The binder covers a mostly greasy patch on its target, a DUF1364 domain-containing protein from Pseudomonadota. One side of the patch is a long helix lined with leucine and methionine and dotted with charged residues. Beside it sit a short stretch around an exposed tryptophan and the chain's tail end. Everything said here about structure or binding comes from computation; none of it has been measured in a laboratory.

Target sequence: MSKITESARNEDCQIRIPGICNFNPETTVWCHGNGSAAGKGMWMKANDILGAYGCSSCHDVYDRRAPVPEGMTYMEVKLYFLEGLMRSLLILIKKGLVK

Starting binder, a 94-residue minibinder: SKEERKKKLYDAIIDFFREILESAEDKEELEKLFERYFKSSGMPKTIGIALFVSLLILFDEKQSQKKSKDDKKDVIEILMRRLAKIIADYEFDN

Computed backbone of the complex, before any changes:
Amino acid sequence: MSKITESARNEDCQIRIPGICNFNPETTVWCHGNGSAAGKGMWMKANDILGAYGCSSCHDVYDRRAPVPEGMTYMEVKLYFLEGLMRSLLILIKKGLVK
Amino acid sequence: SKEERKKKLYDAIIDFFREILESAEDKEELEKLFERYFKSSGMPKTIGIALFVSLLILFDEKQSQKKSKDDKKDVIEILMRRLAKIIADYEFDN
């Protein structure tokens, strides 16, 4: 289990899908995204940072194990995930888990 | 004012995203162009990482839009604005 994955317990969810997010940091895990690593340079070898701290509820919706909320599209769910990815990246940087 | 300085940073990030995304045709070119800007800018590496990851996200979405019949140009603009806001808030508050 990576240091990033282990860091997720008791972190606030960064995905925060309205009406879905349970706001329970005890359920938070590192949710992997579907994006790919770019290029071959020094900036590109961090494929494991393409994810987000997500509570169990947001994670299930993003992974399509639970339905998208009524009145929302999956594209909107993806937007919430990508915002969460950026917020989570900044947290990882602050924690020293990304250099 | 504080709000004006944050707005200026946000706008600069948006302009930067647009310039790079319009210039690069693939991810290798994106990385080379960004590295050049990063080295000349004097920006901290932490902010550099956030900006580069944002560019990767935006580039991936741009390529995804080209493969879809749905023309979602506003999705890229929305995402760009949301990512820029997150980064500007972080930089200004830290």

In the starting model, three binder helices meet the target. Helix 2 uses Lys27, Glu31, Phe34 and Phe38 around target Ala38 and Trp43. Helix 3 runs through the middle, with Ile49, Val53, Leu56 and Ile57 against target Trp43, Met44, Leu82, Leu85, Met86 and Leu89. Helix 4 lies along the target's long helix, where binder Arg82 forms a salt bridge with target Glu83 and binder Leu79, Leu83, Ile86, Ile87 and Tyr90 supply greasy contacts. This design is the first parent.

## Candidate 1: E31Y, G48F, I57Y

These three mutations, one on helix 2 and two on helix 3, are together predicted to strongly destabilize the complex, so the parent stays. In the parent, Glu31 touches target Gly41 and Trp43 and hydrogen-bonds to the backbone of Met42, Gly48 only grazes Trp43, and Ile57 sits on Leu82 and Leu85. The model finds no reliable placement for the new version. Three added aromatic rings may simply be too bulky, but which one matters most is unresolved.

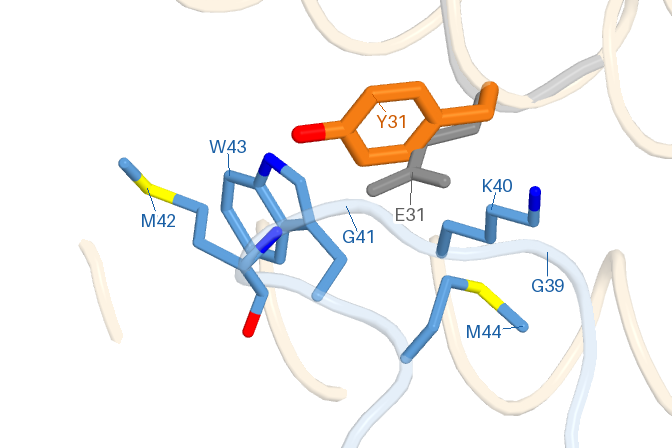
Close-up of E31Y laid onto the parent's pose, with the old side chain in gray, the new one in orange and target residues including Met42 and Trp43 in blue. In every panel, a dashed line is a polar contact in that particular model; the description keeps to bonds found in a majority of the models.

## Candidate 2: E31S

Here Glu31 alone becomes serine, and the mutation is predicted to leave the stability of the complex about the same. The parent is kept. Glu31's contacts with target Gly41 and Trp43 and its hydrogen bond to the Met42 backbone disappear; Ser31 merely grazes target Lys40, and binder Lys27 lets go of Ala38. Glu31's contacts probably contribute little overall.

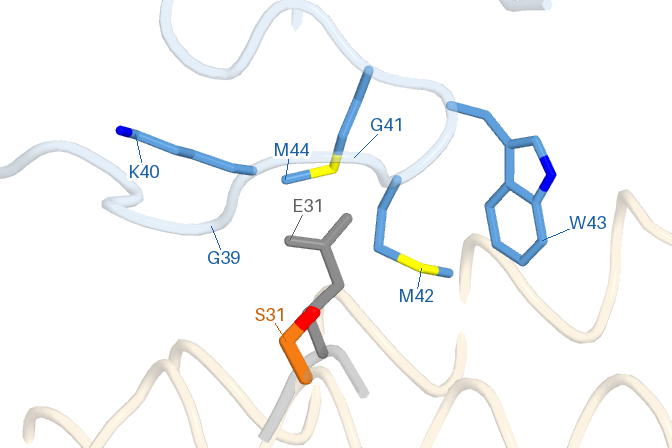
Close-up of E31S near target Lys40, Met42 and Trp43.

## Candidate 3: I86H

On helix 4, Ile86 becomes histidine, a single mutation predicted to strongly destabilize the complex. The parent is unchanged. Ile86 rests on target Glu83, Met86 and Arg87, whereas His86 keeps only Met86. Elsewhere, Glu31 loses its hydrogen bond to the Met42 backbone, Ile49 loses Ile93 and Phe52 loses Met44. A likely reason is that the more polar histidine is a poor replacement for a greasy side chain here.

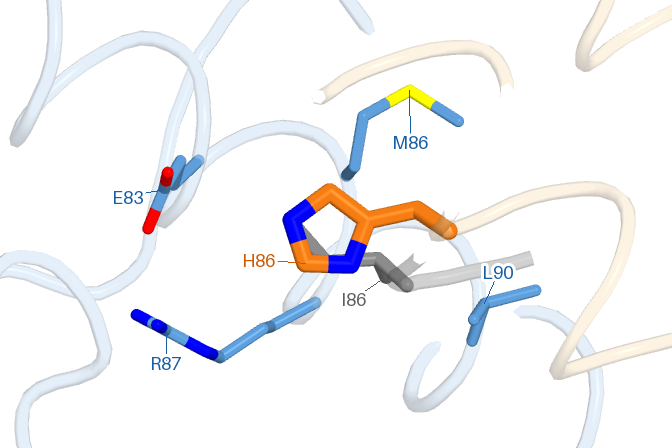
Close-up of I86H near target Glu83, Met86 and Arg87.

## Candidate 4: L56E, E61Y, I86R

Two helix 3 mutations join one on helix 4, and the set is predicted to strongly destabilize the complex. The parent carries on. It has Leu56 against target Ala38 and Met44, Glu61 in a salt bridge with Lys78, and Ile86 on Glu83, Met86 and Arg87. No dependable pose emerges for the variant. Plausibly, charge replacing grease and the loss of the Glu61 salt bridge both hurt, though their shares cannot be separated.

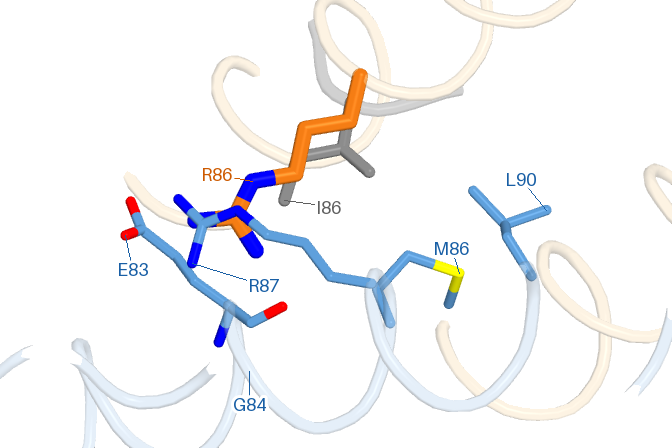
Close-up of I86R laid onto the parent's pose, near target Glu83, Met86 and Arg87.

## Candidate 5: E28Y, E31W, I86W

Three larger aromatic residues go in at once, two on helix 2 and one on helix 4. Together they are predicted to strongly destabilize the complex, and the parent remains. Glu28 had no steady contact to lose; Glu31 touched target Gly41 and Trp43 and bonded to the Met42 backbone, and Ile86 covered Glu83, Met86 and Arg87. The variant's placement is uncertain. Since E31S alone changes little, losing Glu31's contacts seems an unlikely full explanation; added bulk may be part of it.

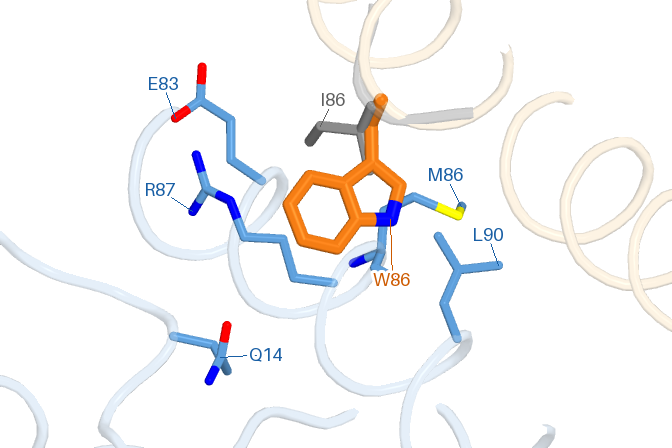
Close-up of I86W laid onto the parent's pose, near target Glu83, Met86 and Arg87.

## Candidate 6: R82Q

One helix 4 mutation turns Arg82 into glutamine, and it is predicted to strongly destabilize the complex. The parent holds its place. Arg82 leans on target Glu83 and forms a salt bridge with it. Glutamine is polar but uncharged, so it cannot keep that salt bridge, which is probably why the model no longer settles on a trustworthy pose.

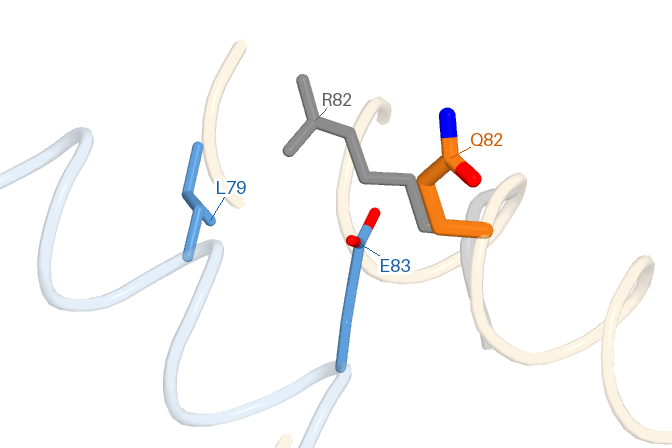
Close-up of R82Q laid onto the parent's pose, near target Leu79 and Glu83.

## Candidate 7: K27R, V53I, L83I

This candidate makes three conservative mutations, one on each contacting helix. They are jointly predicted to strongly destabilize the complex, leaving the parent as it was. Lys27 touches target Ala38, Val53 fits against Met86 and Leu89, and Leu83 meets Met86. All three swaps keep the general chemistry, so the contacts do not explain the size of the drop. The variant has no reliable pose, and no single mutation can be blamed.

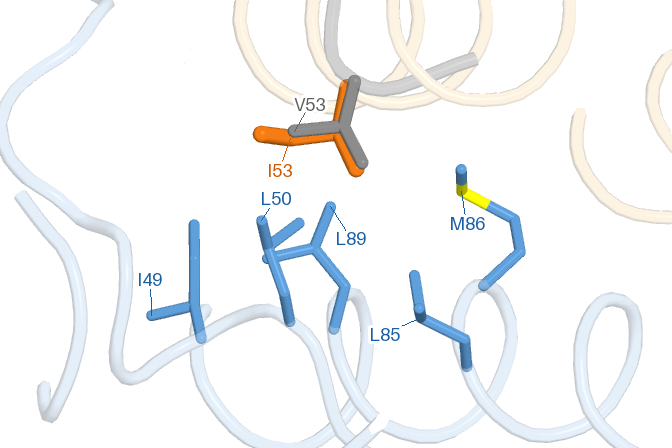
Close-up of V53I laid onto the parent's pose, near target Met86 and Leu89.

## Candidate 8: Q65D, R82V, I86V

One mutation near the end of helix 3 and two on helix 4 are together predicted to strongly destabilize the complex. The parent is retained. Gln65 only brushes target Met75, Arg82 holds its salt bridge with Glu83, and Ile86 covers Glu83, Met86 and Arg87. The new contacts cannot be read with confidence. Valine cannot pair with Glu83, so the lost charge at position 82 is a likely contributor, in line with R82Q.

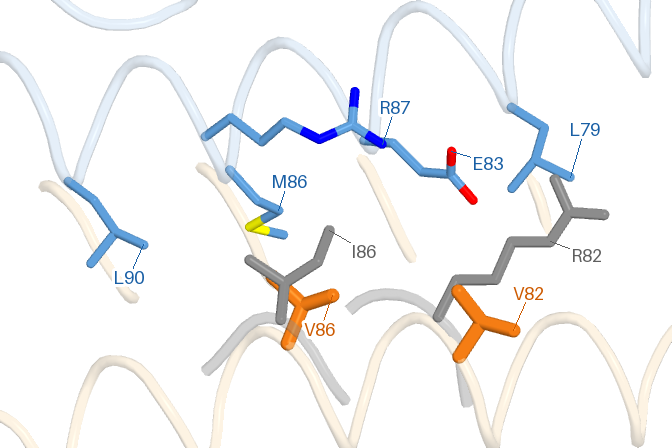
Close-up of I86V and R82V near target Glu83, Met86 and Arg87.

## Candidate 9: A50V

Ala50, in the middle of helix 3, becomes valine. The complex is predicted to be about as stable as before, and the parent stays. Ala50 skims target Met86, Leu89 and Leu90; Val50 makes firm contact with Leu89. Lys27 gains Ser36, Phe38 gains Met42 and Glu61 gains Met75, but Glu31 loses its Met42 backbone bond and Ile49 loses Leu89 and Ile93. The gains and losses appear to offset each other.

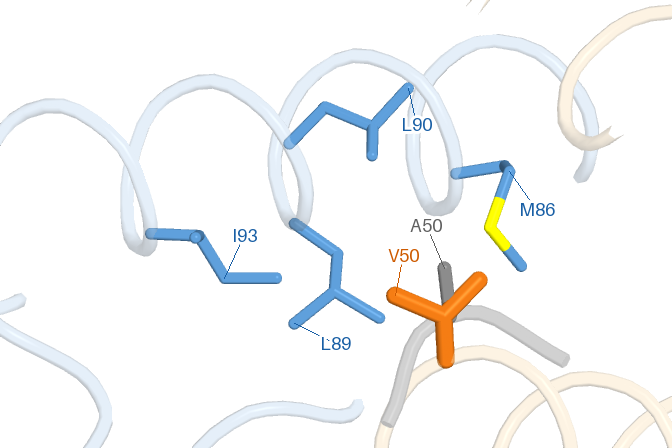
Close-up of A50V near target Met86, Leu89 and Leu90.

## Candidate 10: I87Y

With Ile87 on helix 4 changed to tyrosine, the complex is predicted to be strongly destabilized. The parent does not change. Ile87 sits firmly on target Met86, but Tyr87 just grazes it, and the whole binder shifts. Phe38 picks up Met42, and Thr46 gains contact with Lys99 and a hydrogen bond to its backbone, while Glu31 loses the Met42 backbone bond and Ile49 loses Leu89 and Ile93. The larger, more polar tyrosine probably does not fit where isoleucine did.

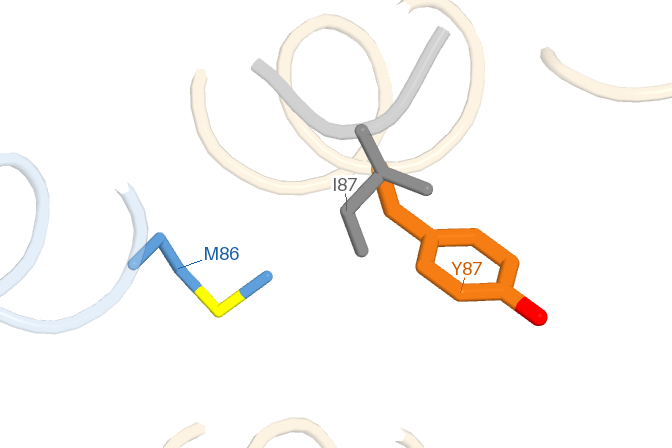
Close-up of I87Y near target Met86.

## Candidate 11: L79A

Leu79 on helix 4 is cut back to alanine, which is predicted to destabilize the complex. The parent is kept. Leu79 packs against target Leu79 and Leu82; Ala79 hardly reaches either. Glu61 gains Met75, while Lys27 loses Ala38, Glu31 its Met42 backbone bond and Ile49 its hold on Ile93. The smaller side chain presumably leaves greasy surface uncovered.

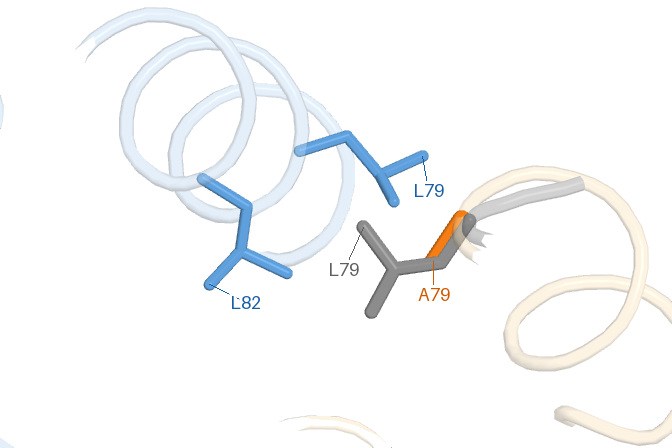
Close-up of L79A near target Leu79 and Leu82.

## Candidate 12: A50L

Position 50 is changed again, this time from alanine to leucine, and the mutation is predicted to destabilize the complex. The parent survives. Leu50 turns Ala50's light touches on target Met86, Leu89 and Leu90 into full contacts, and Phe38 gains Met42. In exchange, Glu31 loses its Met42 backbone bond, Ile49 loses Ile93 and Val53 loses Met86. Leucine may be large enough to push its neighbors out of place, where the smaller valine was tolerated.

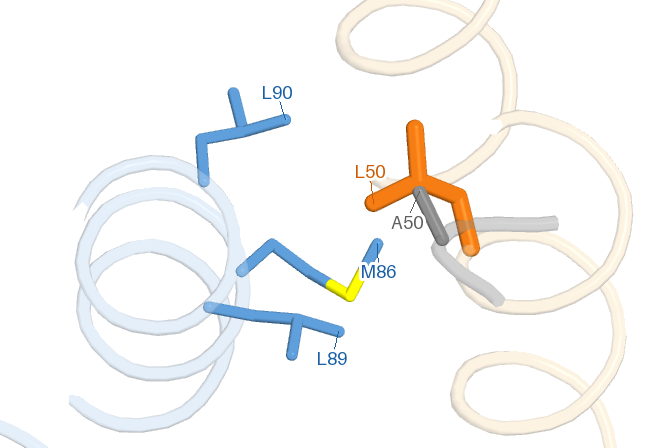
Close-up of A50L near target Met86, Leu89 and Leu90.

## Candidate 13: F52Y

Phe52 on helix 3 becomes tyrosine, a mutation predicted to stabilize the complex. This candidate becomes the new parent. Curiously, contacts are lost: Phe52 touches target Trp43 and Met44, while Tyr52 has no lasting contact. Lys27 also leaves Ala38, Glu31 its Met42 backbone bond and Phe38 Trp43. The contacts do not explain the gain.

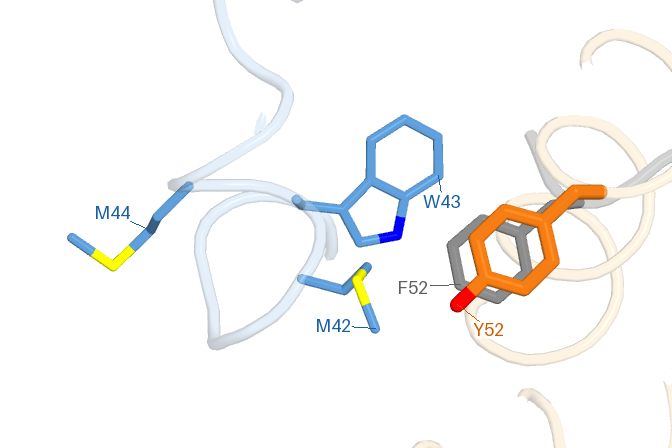
Close-up of F52Y near target Met42, Trp43 and Met44.

## Candidate 14: L79V, I86L, I87D

Built on the Tyr52 parent, this trio of helix 4 mutations is predicted to strongly destabilize the complex. The parent remains in use. Leu79 covers target Leu79 and Leu82, Ile86 covers Glu83, Met86 and Arg87, and Ile87 sits on Met86. The variant gives no clear pose. Placing a negative charge at position 87, against a greasy methionine, is a likely problem, but the other two mutations may share the blame.

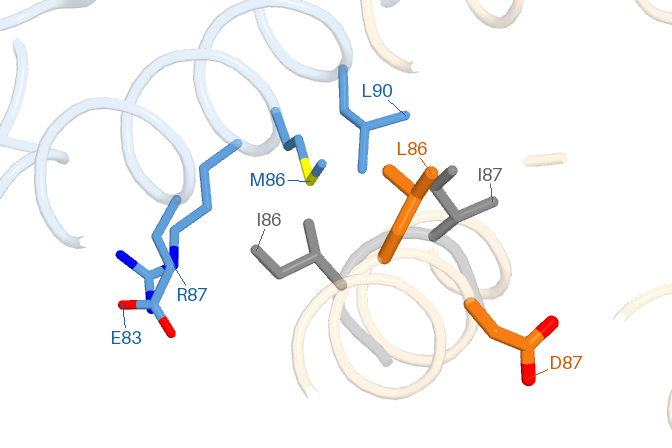
Close-up of I86L and I87D near target Glu83, Met86 and Arg87.

## Candidate 15: I49F, I78Y, I86Y

Three isoleucines, one on helix 3 and two on helix 4, become aromatic. The combination is predicted to strongly destabilize the complex, so the parent is untouched. Ile49 nestles against target Leu89, Val98 and Lys99, Ile78 skims Leu79, and Ile86 spans Glu83, Met86 and Arg87. The variant's pose is unreliable. Larger rings may not fit, though which position objects is unknown.

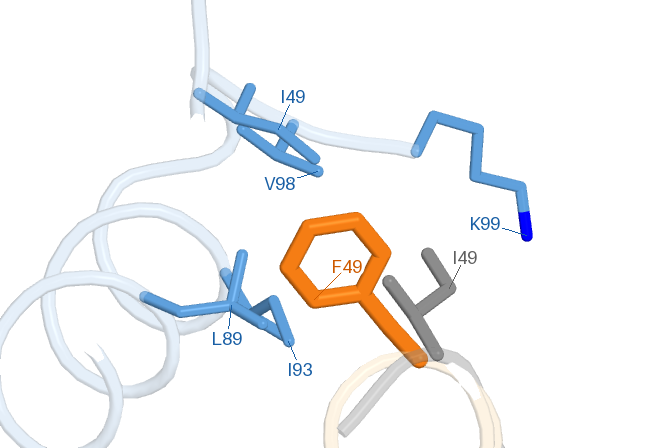
Close-up of I49F laid onto the parent's pose, near target Leu89, Ile93 and Val98.

## Candidate 16: F38Y, I57V, Q65L

One helix 2 mutation and two on helix 3 are together predicted to stabilize the complex, and this candidate becomes the parent. Position 38 has no steady contact before or after. Ile57 touches target Trp43 and Leu82, while Val57 sits on Leu82 and Leu85. Leu65 now grazes Met75. Lys27 regains Ala38, Lys45 gains Lys99 and Glu61 gains Lys78. The wider contacts with the long helix may help, but credit cannot be divided among the three.

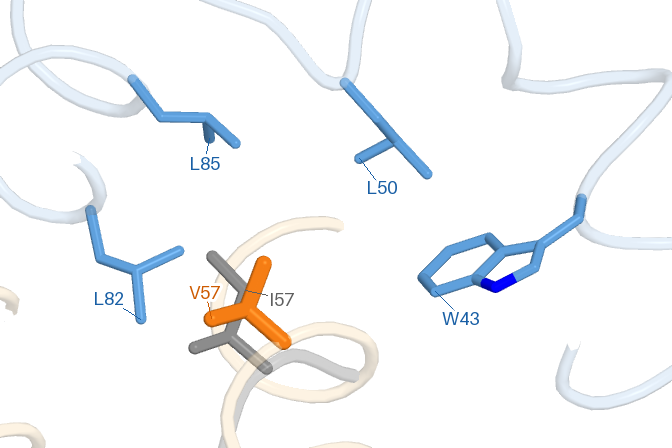
Close-up of I57V near target Trp43, Leu82 and Leu85.

## Candidate 17: K27L

Lys27 on helix 2 becomes leucine, with stability predicted to be nearly unchanged. The parent stays. Lys27's contact with target Ala38 vanishes and Leu27 finds no steady replacement, which suggests that this contact adds little.

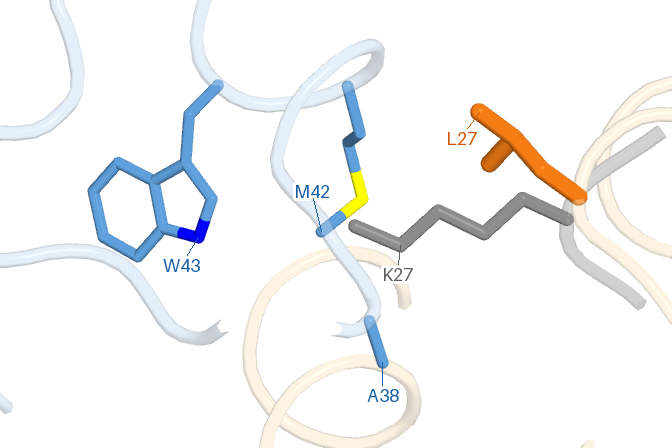
Close-up of K27L near target Ala38, Met42 and Trp43.

## Candidate 18: S64E

Ser64 on helix 3 becomes glutamate, and the predicted stability barely moves. The parent is kept. Neither side chain has a steady target contact, which probably accounts for the flat result.

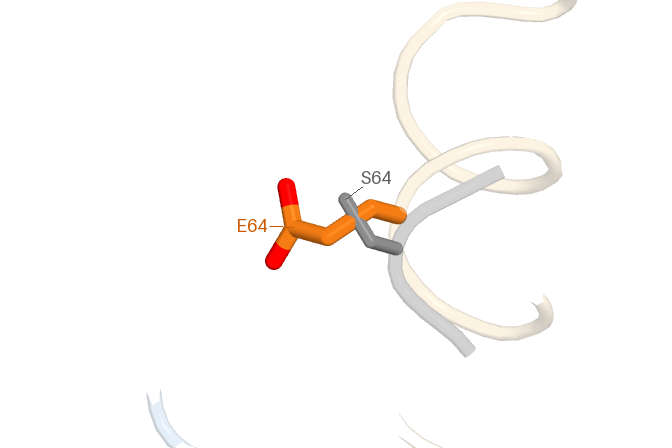
Close-up of S64E, with no target residue close enough to be drawn.

## Candidate 19: K45R, D60N, V75T

Two helix 3 mutations and one on helix 4 are together predicted to leave the complex about equally stable, so the parent stands. Lys45 touches target Lys99; Arg45 adds Trp43 and a hydrogen bond to the Lys99 backbone. Asp60 gives up its hydrogen bond to Ser36, and Asn60 touches Ala37 instead. Thr75 keeps Met75, while Lys27 loses Ala38. New contacts seem to balance lost ones.

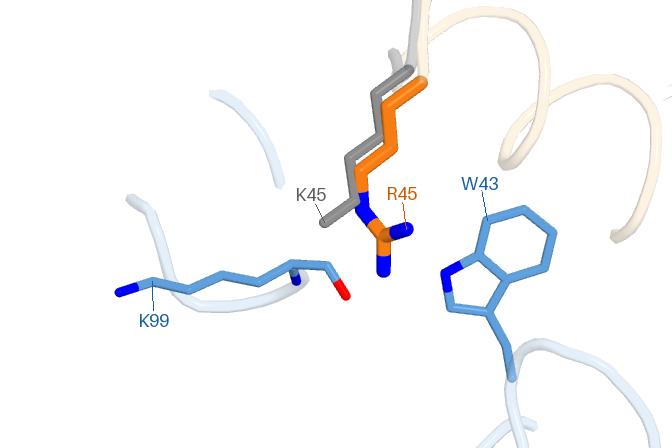
Close-up of K45R near target Trp43 and Lys99.

## What this target wants from a binder

The overall best is candidate 16, which carries F38Y, F52Y, I57V and Q65L and is predicted to be far more stable in complex than the starting design.

Final binder: SKEERKKKLYDAIIDFFREILESAEDKEELEKLFERYYKSSGMPKTIGIALYVSLLVLFDEKQSLKKSKDDKKDVIEILMRRLAKIIADYEFDN

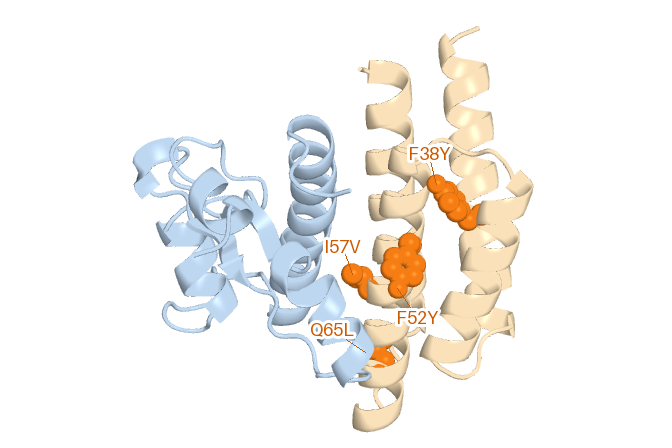
The whole final complex, with the target in pale blue, the binder in pale orange and the side chains that differ from the start as orange spheres.

The predictions favor a greasy strip facing the target's long helix, with a charge pair at its edge. On helix 4, position 79 wants a side chain with leucine's reach, since alanine is predicted to weaken the complex. Position 87 wants a compact greasy residue such as isoleucine; tyrosine fails alone. Position 86 also favors isoleucine: histidine fails alone, and every other replacement fails in company, so those verdicts are less certain. Position 82 wants arginine's positive charge opposite target Glu83, as even glutamine is costly.

On helix 3, position 50 should stay small, with alanine or valine predicted to serve equally well and leucine too large. Tyrosine is favored at position 52 for reasons the contacts do not show. Valine at 57 belongs to a helpful trio but is unproven alone. Ile49, Val53 and Leu83 make greasy contacts worth keeping, though their replacements were modelled only in groups. Glu61 faces target Lys78, a sensible charge match that is likewise never tested by itself.

The edges are more forgiving: positions 27, 31 and 64 each accept a single mutation with little predicted change. The main things to avoid are losing the charge at 82, shrinking 79, and putting polar or bulky side chains where the strip needs compact grease.